User: The target is a PsbP C-terminal domain-containing protein from a Verrucomicrobiae bacterium: MSSRRTAFLAATLAATSILPMSAQENRIALGASGLSVVLPSHWRRSDQADHRGEGTFGAFQSQDRTSSWFLSEAKADSQADMSSIMEGVVKNFESAFRVNRIGEMRNGTLADSVAVFTTLEAELRSATNSDTIPFRFYLAVLDTGESLYLIQASVQAPVRPEREKEVLAMMRSLRRIAR

The starting minibinder is: DELSLFDYLQIILILLFILAILQYYFKKNPPDDDDDDEEEKIKELYREYLEEIKELYKKLLKAYLKEEEEEEEV

This is the structural model for those sequences.
């Protein structure tokens, strides 16, 4: 007398029409800035600089170590002329690096806030010879009405289109966090 | 605690931004025409920031060279 009880209950009729799990954005809060950004795949938070940025709210690098994206705050008390600030940033780049090209300064919006954009092509020179480390920088000054922010993204040249698209997409993805 | 090229680059870029904000502030609030001592102190402050950036730049280049060259390990 062998009994194999065969309870084949199709017990799992989970007729949960599962929400379509679309590709999830990796949206990251940028410290206490009240802003957030979408981090592309194959990008990671850089925490090794960890020089507690006075005013640093985000630092990210691509996995292939060719590209970076930073957010910094300036504690400014008055509404600033962002074009004048960007001109100052560009002048300081010229003092620090060999700047080969300065892009047209453009006005726009980020995170529903007024912003000014430009690009730079610049070279870091090797100390040992004439070799250089060329970069393209993507700069934006953003005025939220409460603070000024600078976004500084870089892509090592030759600029791969994918890396450029990623840093620009990160910039455009900036959004205020709901209160 | 090995800092990469991008770690030094990040610090340099932040300092360039801070410097630009300071320059903007003092352009909006200049010292009086007859206060040469204040103007000279502001120029000295700018020089100090630029020297720090230059020192970081040297470290950046050293980090780059180490990443490109093989080092003998003992």
């Amino acid at each position: 007398m062998s009994s194999r009880r065969t309870a084949f209950l199709a017990a799992t009729l989970a007729a949960t029409s599962i929400l379509p799990m679309s590709a999830q954005e990796n949206r990251i809060a940028l410290g206490a800035s009240g802003l957030s950004v979408v981090l592309p795949s194959h990008w990671r938070r850089s925490d090794q600089a960890d020089h507690r940025g006075e005013g640093t709210f985000g630092a990210f690098q691509s996995q292939d170590r060719t590209s970076s994206w930073f957010l910094s705050e300036a504690k400014a008390d008055s509404q600033a002329d962002m074009s004048s600030i960007m001109e100052g940033v560009v002048k300081n780049f010229e003092s620090a690096f060999r700047v080969n090209r300065i892009g047209e300064m453009r006005n726009g919006t980020l995170a529903d806030s007024v912003a000014v954009f430009t690009t730079l092509e610049a070279e870091l020179r090797s100390a040992t010879n004439s070799d250089t480390i060329p970069f393209r920088f993507y700069l934006a000054v953003l005025d939220t009405g409460e603070s000024l922010y600078l976004i500084q993204a870089s892509v090592q040249a030759p600029v791969r289109p994918e890396r450029e698209k990623e840093v620009l997409a990160m910039m455009r993805s900036l959004r205020r966090i709901a209160r | 605690d090995e800092l990469s090229l991008f770690d030094y680059l990040q610090i340099i870029l932040i300092l360039l931004f801070i410097l630009a904000i300071l320059q903007y502030y003092f352009k909006k609030n200049p010292p009086d025409d007859d206060d040469d001592d204040e103007e000279e102190k502001i120029k000295e402050l700018y020089r100090e920031y630029l020297e720090e950036i230059k020192e970081l730049y040297k470290k950046l280049l050293k980090a780059y060279l180490k990443e490109e060259e093989e080092e003998e390990e003992v």

Expert: All structures and binding effects discussed here are predicted by computation, not measured in a laboratory.

User: What does Ala20Gly/Tyr57Phe do to the binder? Ala20 rests on target Gly88 and Val89, while Tyr57 packs on target Leu124 and hydrogen-bonds to the Arg125 backbone.

Expert: Computed binding goes down. Gly20 only grazes the target, and Phe57 packs on target Phe97 and Leu124 without the hydrogen bond. Losing either the methyl or the hydroxyl could be responsible, and glycine may also loosen the helix.

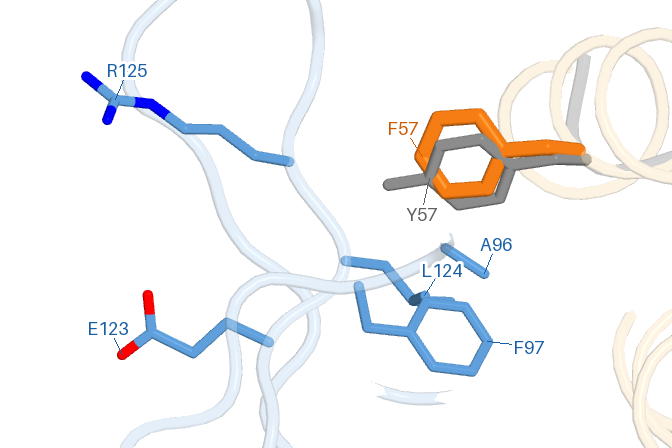
Tyr57Phe near target Phe97, Leu124 and Arg125, with the old side chain gray, the new one orange and target residues blue. These views use one predicted model apiece and draw its polar contacts as dashes; only those that persist from model to model count as bonds in the text.

User: How about Leu3Gln/Phe6Met/Ala20Lys? Leu3 touches target Gln48, Phe6 lies against target Gln61, Arg65 through Ser68 and Phe135, and Ala20 faces the target helix at Gly88.

Expert: This mutant's computed binding drops sharply, and it has no reliable placement on the target. Lysine may not fit where two helices meet so closely, and methionine lacks the broad face of Phe6, but the effects cannot be separated.

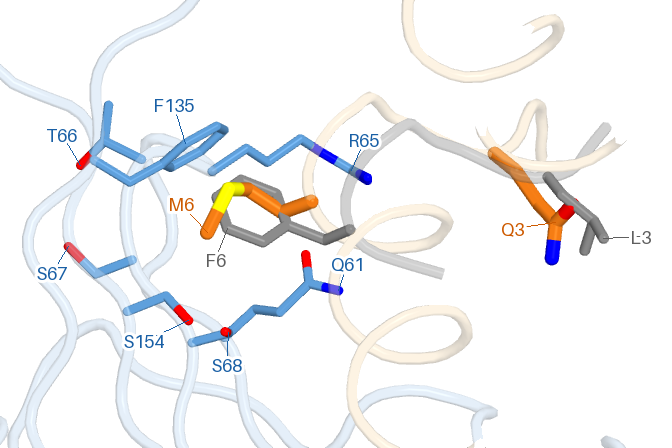
Phe6Met and Leu3Gln, with target Gln61, Arg65, Ser68 and Phe135.

User: And Leu3Tyr/Leu16Met? Leu3 sits by target Gln48. Leu16 packs on target Asn92, Phe93, Ala96 and Phe97, and its backbone hydrogen-bonds to Asn92.

Expert: Computed binding is essentially unchanged, so the parent sequence stays. Tyr3 hardly reaches Gln48, while Met16 keeps all of leucine's partners except Ala96. A flexible hydrophobic side chain seems an adequate replacement on this aromatic patch.

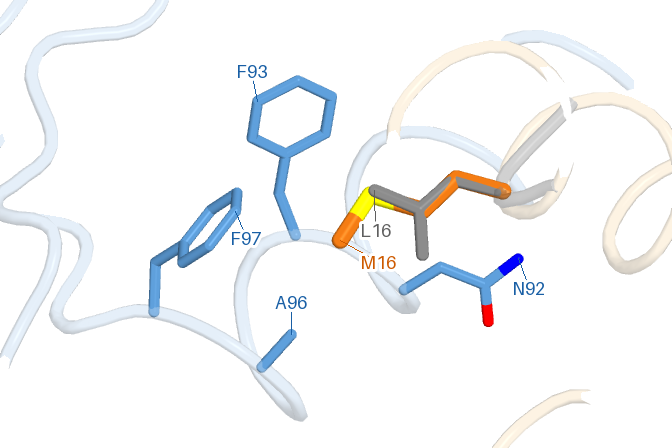
Leu16Met beside target Asn92, Phe93, Ala96 and Phe97.

User: What happens with Leu19Ser/Tyr24Phe/Leu60Met? Leu19 touches target Asn92, and Leu60 target Leu124. Tyr24 covers target Ala80, Asp81, Ser84 and Ile85, hydrogen-bonding to the Asp81 backbone.

Expert: There is a large fall in computed binding, and the complex is too uncertain to read contacts from. Serine offers less packing and helix support, and phenylalanine lacks the hydroxyl. These costs may add up, though none is isolated.

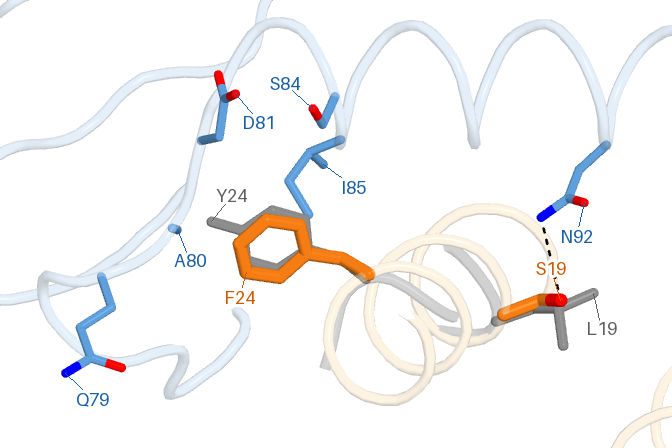
Tyr24Phe and Leu19Ser, with target Asp81, Ser84, Ile85 and Asn92.

User: What of Asp7Glu/Leu13Tyr? Asp7 contacts target Gln48, and Leu13 nestles among target Phe70, Phe93, Phe137 and Gln152.

Expert: Down goes computed binding, with no dependable model of the bound mutant. One possibility is that the tyrosine hydroxyl is poorly accommodated in this largely nonpolar pocket.

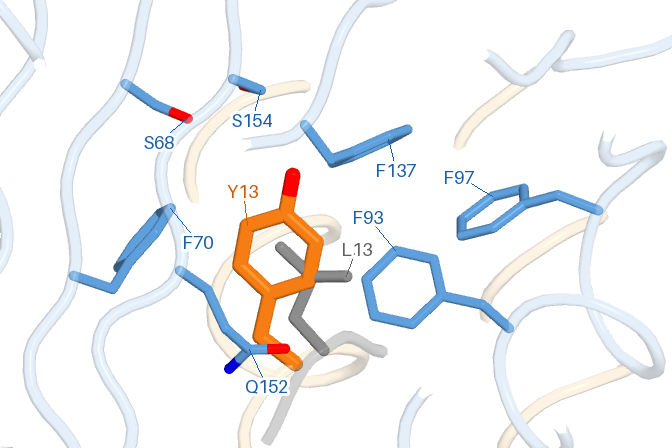
Leu13Tyr amid target Phe70, Phe93, Phe137 and Gln152.

User: How does Leu19Phe/Tyr64Glu fare? Leu19 leans on target Asn92, and Tyr64, in the binder's second helix, on target Ile133.

Expert: It lowers computed binding. Phe19 only brushes Asn92, while Glu64 still touches Ile133. A carboxylate is probably a poorer neighbour for isoleucine than an aromatic ring, although weaker packing at position 19 could also matter.

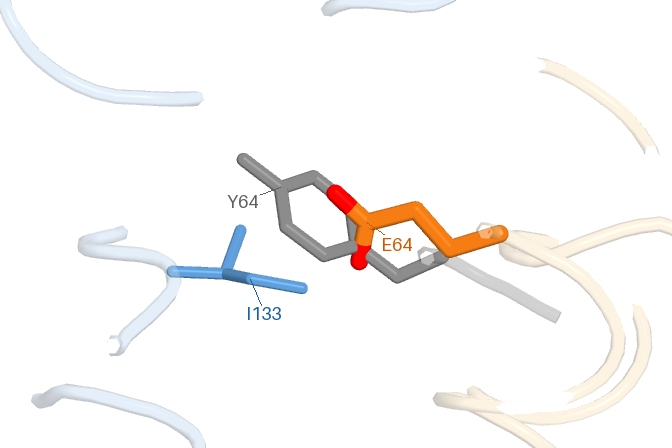
Tyr64Glu next to target Ile133.

User: And Leu13Asn/Tyr64Met? Leu13 occupies the target's phenylalanine-lined pocket, and Tyr64 lies on target Ile133.

Expert: Computed binding falls steeply, and no trustworthy bound arrangement emerges. Burying an amide among aromatic rings is likely costly, since it gives up hydrogen bonds to water. Removing the ring at position 64 may contribute too.

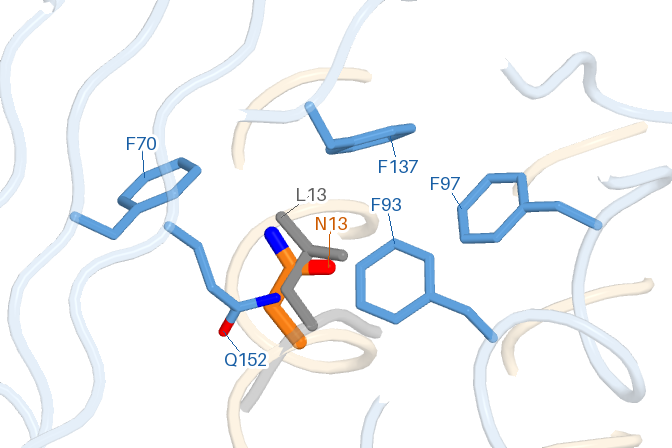
Leu13Asn with target Phe70, Phe93, Phe97 and Phe137.

User: What about Asp7Glu/Leu61Tyr? Asp7 touches target Gln48, and Leu61 packs on the target loop at Ser126 and Ala127.

Expert: Computed binding goes up, and this mutant becomes the parent sequence. Glu7 hydrogen-bonds to Gln48, Tyr61 reaches target Asp131 and Ile133, and binder Phe6 shifts toward target Ser46, Ala59 and Phe60. Longer reach may help at either site. Glu7's presence here also suggests that Tyr13 caused the earlier Asp7Glu/Leu13Tyr decline.

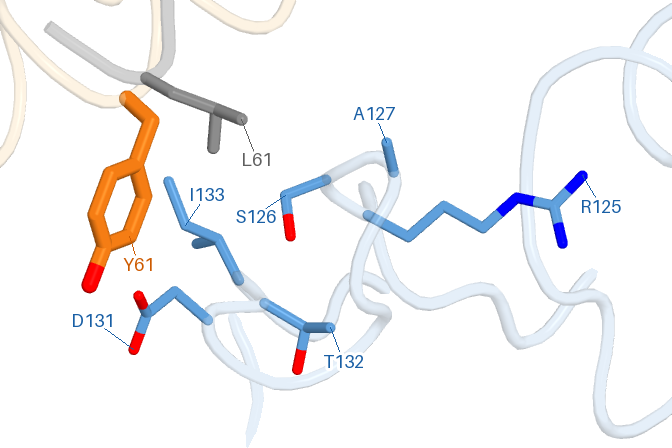
Leu61Tyr along target Ser126, Ala127, Asp131 and Ile133.

User: What does Ile11Gln/Leu13Gly do? Ile11 scarcely touches target Arg52. Leu13 packs in the aromatic pocket and has a backbone hydrogen bond to target Gln152.

Expert: The pair raises computed binding, so both substitutions enter the parent sequence. Gln11 packs on Arg52, Gly13 makes only faint contact, and binder Phe6 returns to target Arg65, Thr66 and Ser67. Glutamine may suit its charged neighbour better than isoleucine does. The contacts do not explain why emptying the pocket is tolerated, though glycine at least buries no polar side chain.

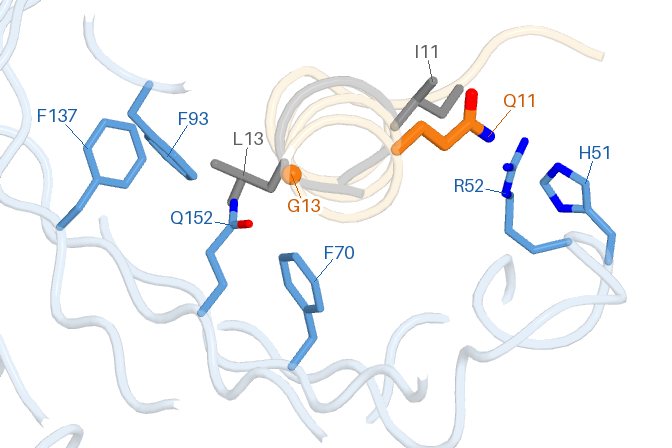
Leu13Gly and Ile11Gln, with target Arg52, Phe70, Phe93 and Gln152.

User: And Leu9Ile/Gln10Arg/Leu50Met? Leu9 now packs on target Phe97 and Phe137, with a backbone hydrogen bond to Gln152. Gln10 lies on target Phe70, and Leu50 has no lasting target contact.

Expert: Computed binding rises, and all three are carried into the parent sequence. Ile9 packs on target Phe135 and Phe137, Arg10 spans target Ala59 and Phe70, and Met50 stays off the interface. Binder Phe6 gains target Ser154 and Gln156, and binder Ile14 gains Phe70. Fuller coverage of the target's strands may explain the gain, but no single substitution can be credited.

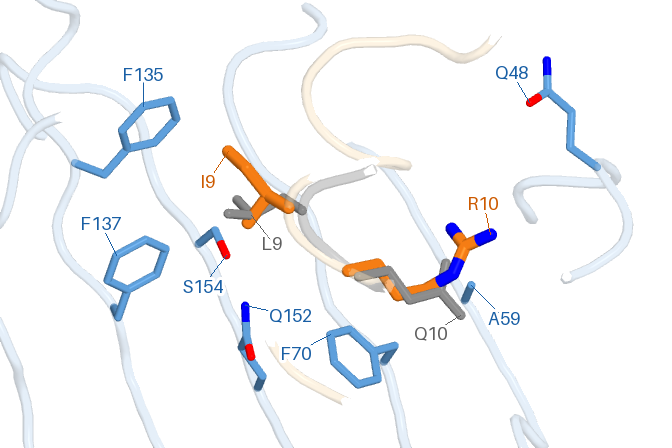
Gln10Arg and Leu9Ile against target Ala59, Phe70, Phe135 and Phe137.

User: How about Leu5Met/Ile14Thr? Leu5 skims target Ile133, Phe135 and Gln156, while Ile14 packs on target Glu54, Phe70 and Ser72.

Expert: Computed binding holds about level, and neither is kept. Met5 packs on Phe135, and Thr14 hydrogen-bonds to Ser72 but leaves Glu54 and Phe70. The new interactions may simply offset the lost packing.

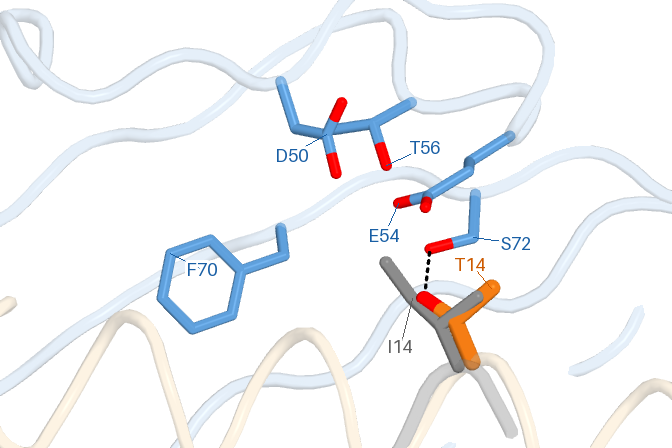
Ile14Thr near target Glu54, Phe70 and Ser72.

User: What happens with Arg10Ile/Ile21Val/Leu65Glu? Arg10 lies on target Ala59 and Phe70, Ile21 on target Ile85 and Leu148, and Leu65 has no stable contact with the target.

Expert: Computed binding declines. Ile10 keeps both partners and adds target Ala49 and Ser68. Val21 trades Leu148 for target Ala74, and Glu65 remains off the interface. The shorter valine may fill its hydrophobic site less well, though the other substitutions could contribute.

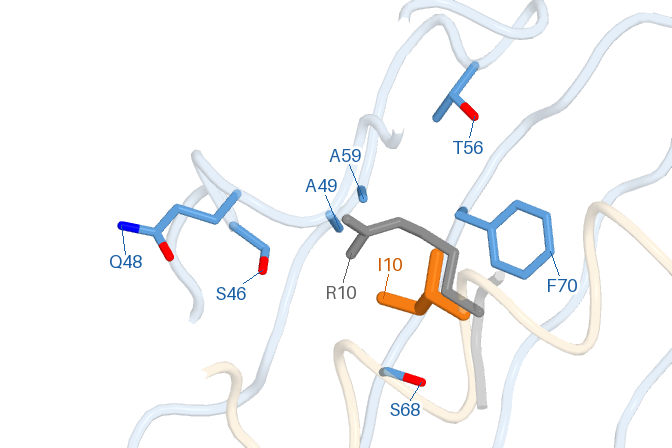
Arg10Ile with target Ala49, Ala59, Ser68 and Phe70.

User: And Arg10Ile/Ile18Leu? Arg10 again starts on target Ala59 and Phe70, and Ile18 is barely within reach of target Glu54.

Expert: Here computed binding hardly moves, so the parent sequence stands. Ile10 makes the same contacts as in the previous mutant, and Leu18 stays peripheral. Position 10 therefore seems to need packing more than charge, which points to Ile21Val or Leu65Glu for the previous decline.

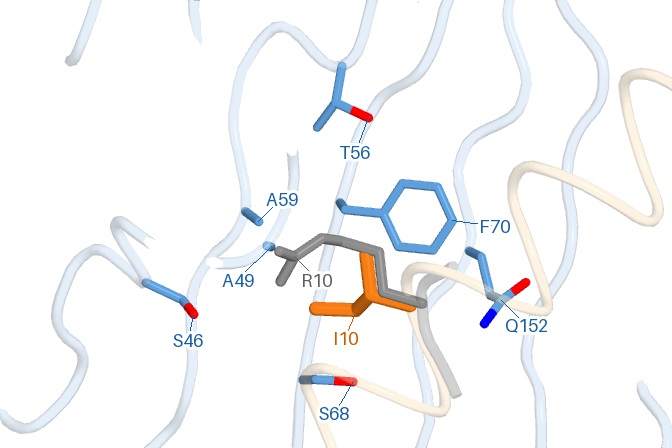
Arg10Ile facing target Ala49, Ala59 and Phe70.

User: What of Ser4Lys/Gln23Glu? Ser4 makes no persistent target contact, and Gln23 hydrogen-bonds to target Asn92.

Expert: No clear change in computed binding follows, and neither is adopted. Lys4 also stays clear of the target, while Glu23 loses the hydrogen bond and only grazes Asn92. That bond probably contributes little, perhaps because water competes for it.

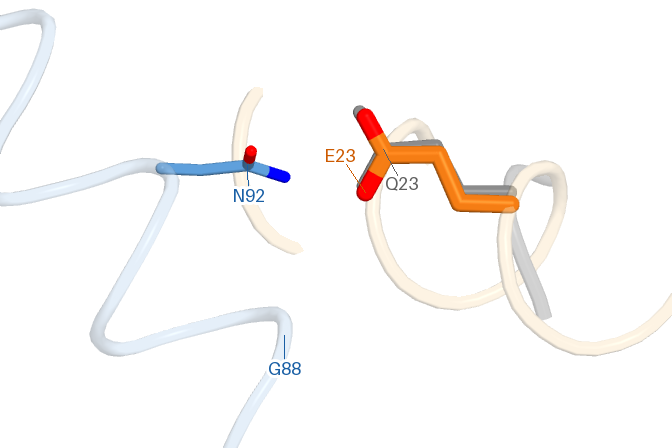
Gln23Glu beside target Gly88 and Asn92.

User: How does Gly13Trp/Tyr24Val fare? Gly13 lightly touches target Phe93, Leu150 and Gln152. Tyr24 covers target Ala80, Asp81, Ser84 and Ile85 and hydrogen-bonds to the Asp81 backbone.

Expert: Computed binding stays about the same, leaving the parent sequence in place. Trp13 fills the pocket, contacting target Phe70, Val89, Phe93, Leu120, Phe137, Leu139 and Gln152. Val24 keeps only Ser84 and Ile85. A gain at one site may cancel a loss at the other. Since tryptophan fits, polarity seems a likelier problem than size for the earlier Tyr13 and Asn13.

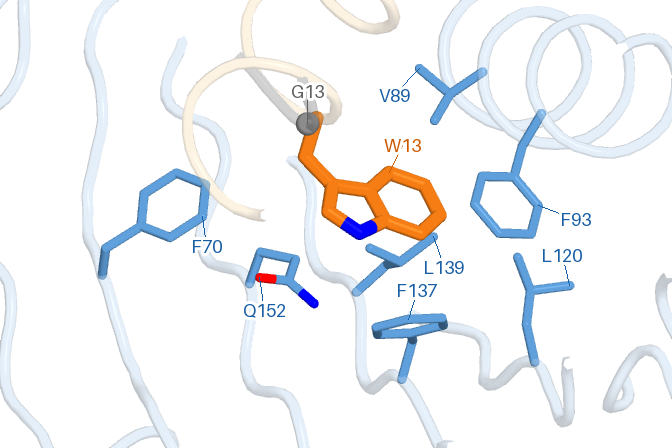
Gly13Trp among target Phe70, Val89, Phe93, Phe137 and Leu139.

User: Which design is best overall?

Expert: The one carrying Asp7Glu/Leu9Ile/Gln10Arg/Ile11Gln/Leu13Gly/Leu50Met/Leu61Tyr. Its computed binding is far above that of the starting design, and its interface is confidently predicted. Its sequence is: DELSLFEYIRQIGILLFILAILQYYFKKNPPDDDDDDEEEKIKELYREYMEEIKELYKKLYKAYLKEEEEEEEV

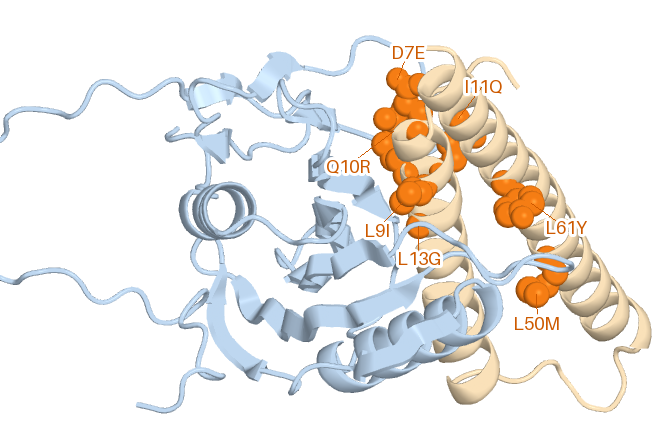
The whole final complex, with the target pale blue, the binder pale orange and side chains that differ from the start as orange spheres.

User: What does this target want from a binder?

Expert: The predictions favor a largely hydrophobic helix lying between the target's strands and its helix. Binder Phe6 and Ile9 cover the area around target Phe135, and Phe17 packs on target Val141, Leu148 and Leu150. Position 10 accepts arginine or isoleucine against target Phe70. Along the target helix, the favored residues are leucine or methionine at binder position 16, a small alanine at 20 and isoleucine at 21, with Tyr24 reaching the target's Asp81 backbone.

At the edges, the best design has Glu7 by target Gln48 and Gln11 toward target Arg52. Its second helix lays Tyr57, Leu60, Tyr61 and Tyr64 along the target loop from Leu124 to Ile133, where tyrosine offers both packing and hydrogen bonds.

Binder position 13 tolerates glycine or tryptophan, but the predictions argue against asparagine or tyrosine there. They also disfavor mutants with glycine or lysine at 20, serine or phenylalanine at 19, or no tyrosine at 57 or 64, and the one lacking Phe6. Every substitution comes paired with others, so these preferences remain inferences.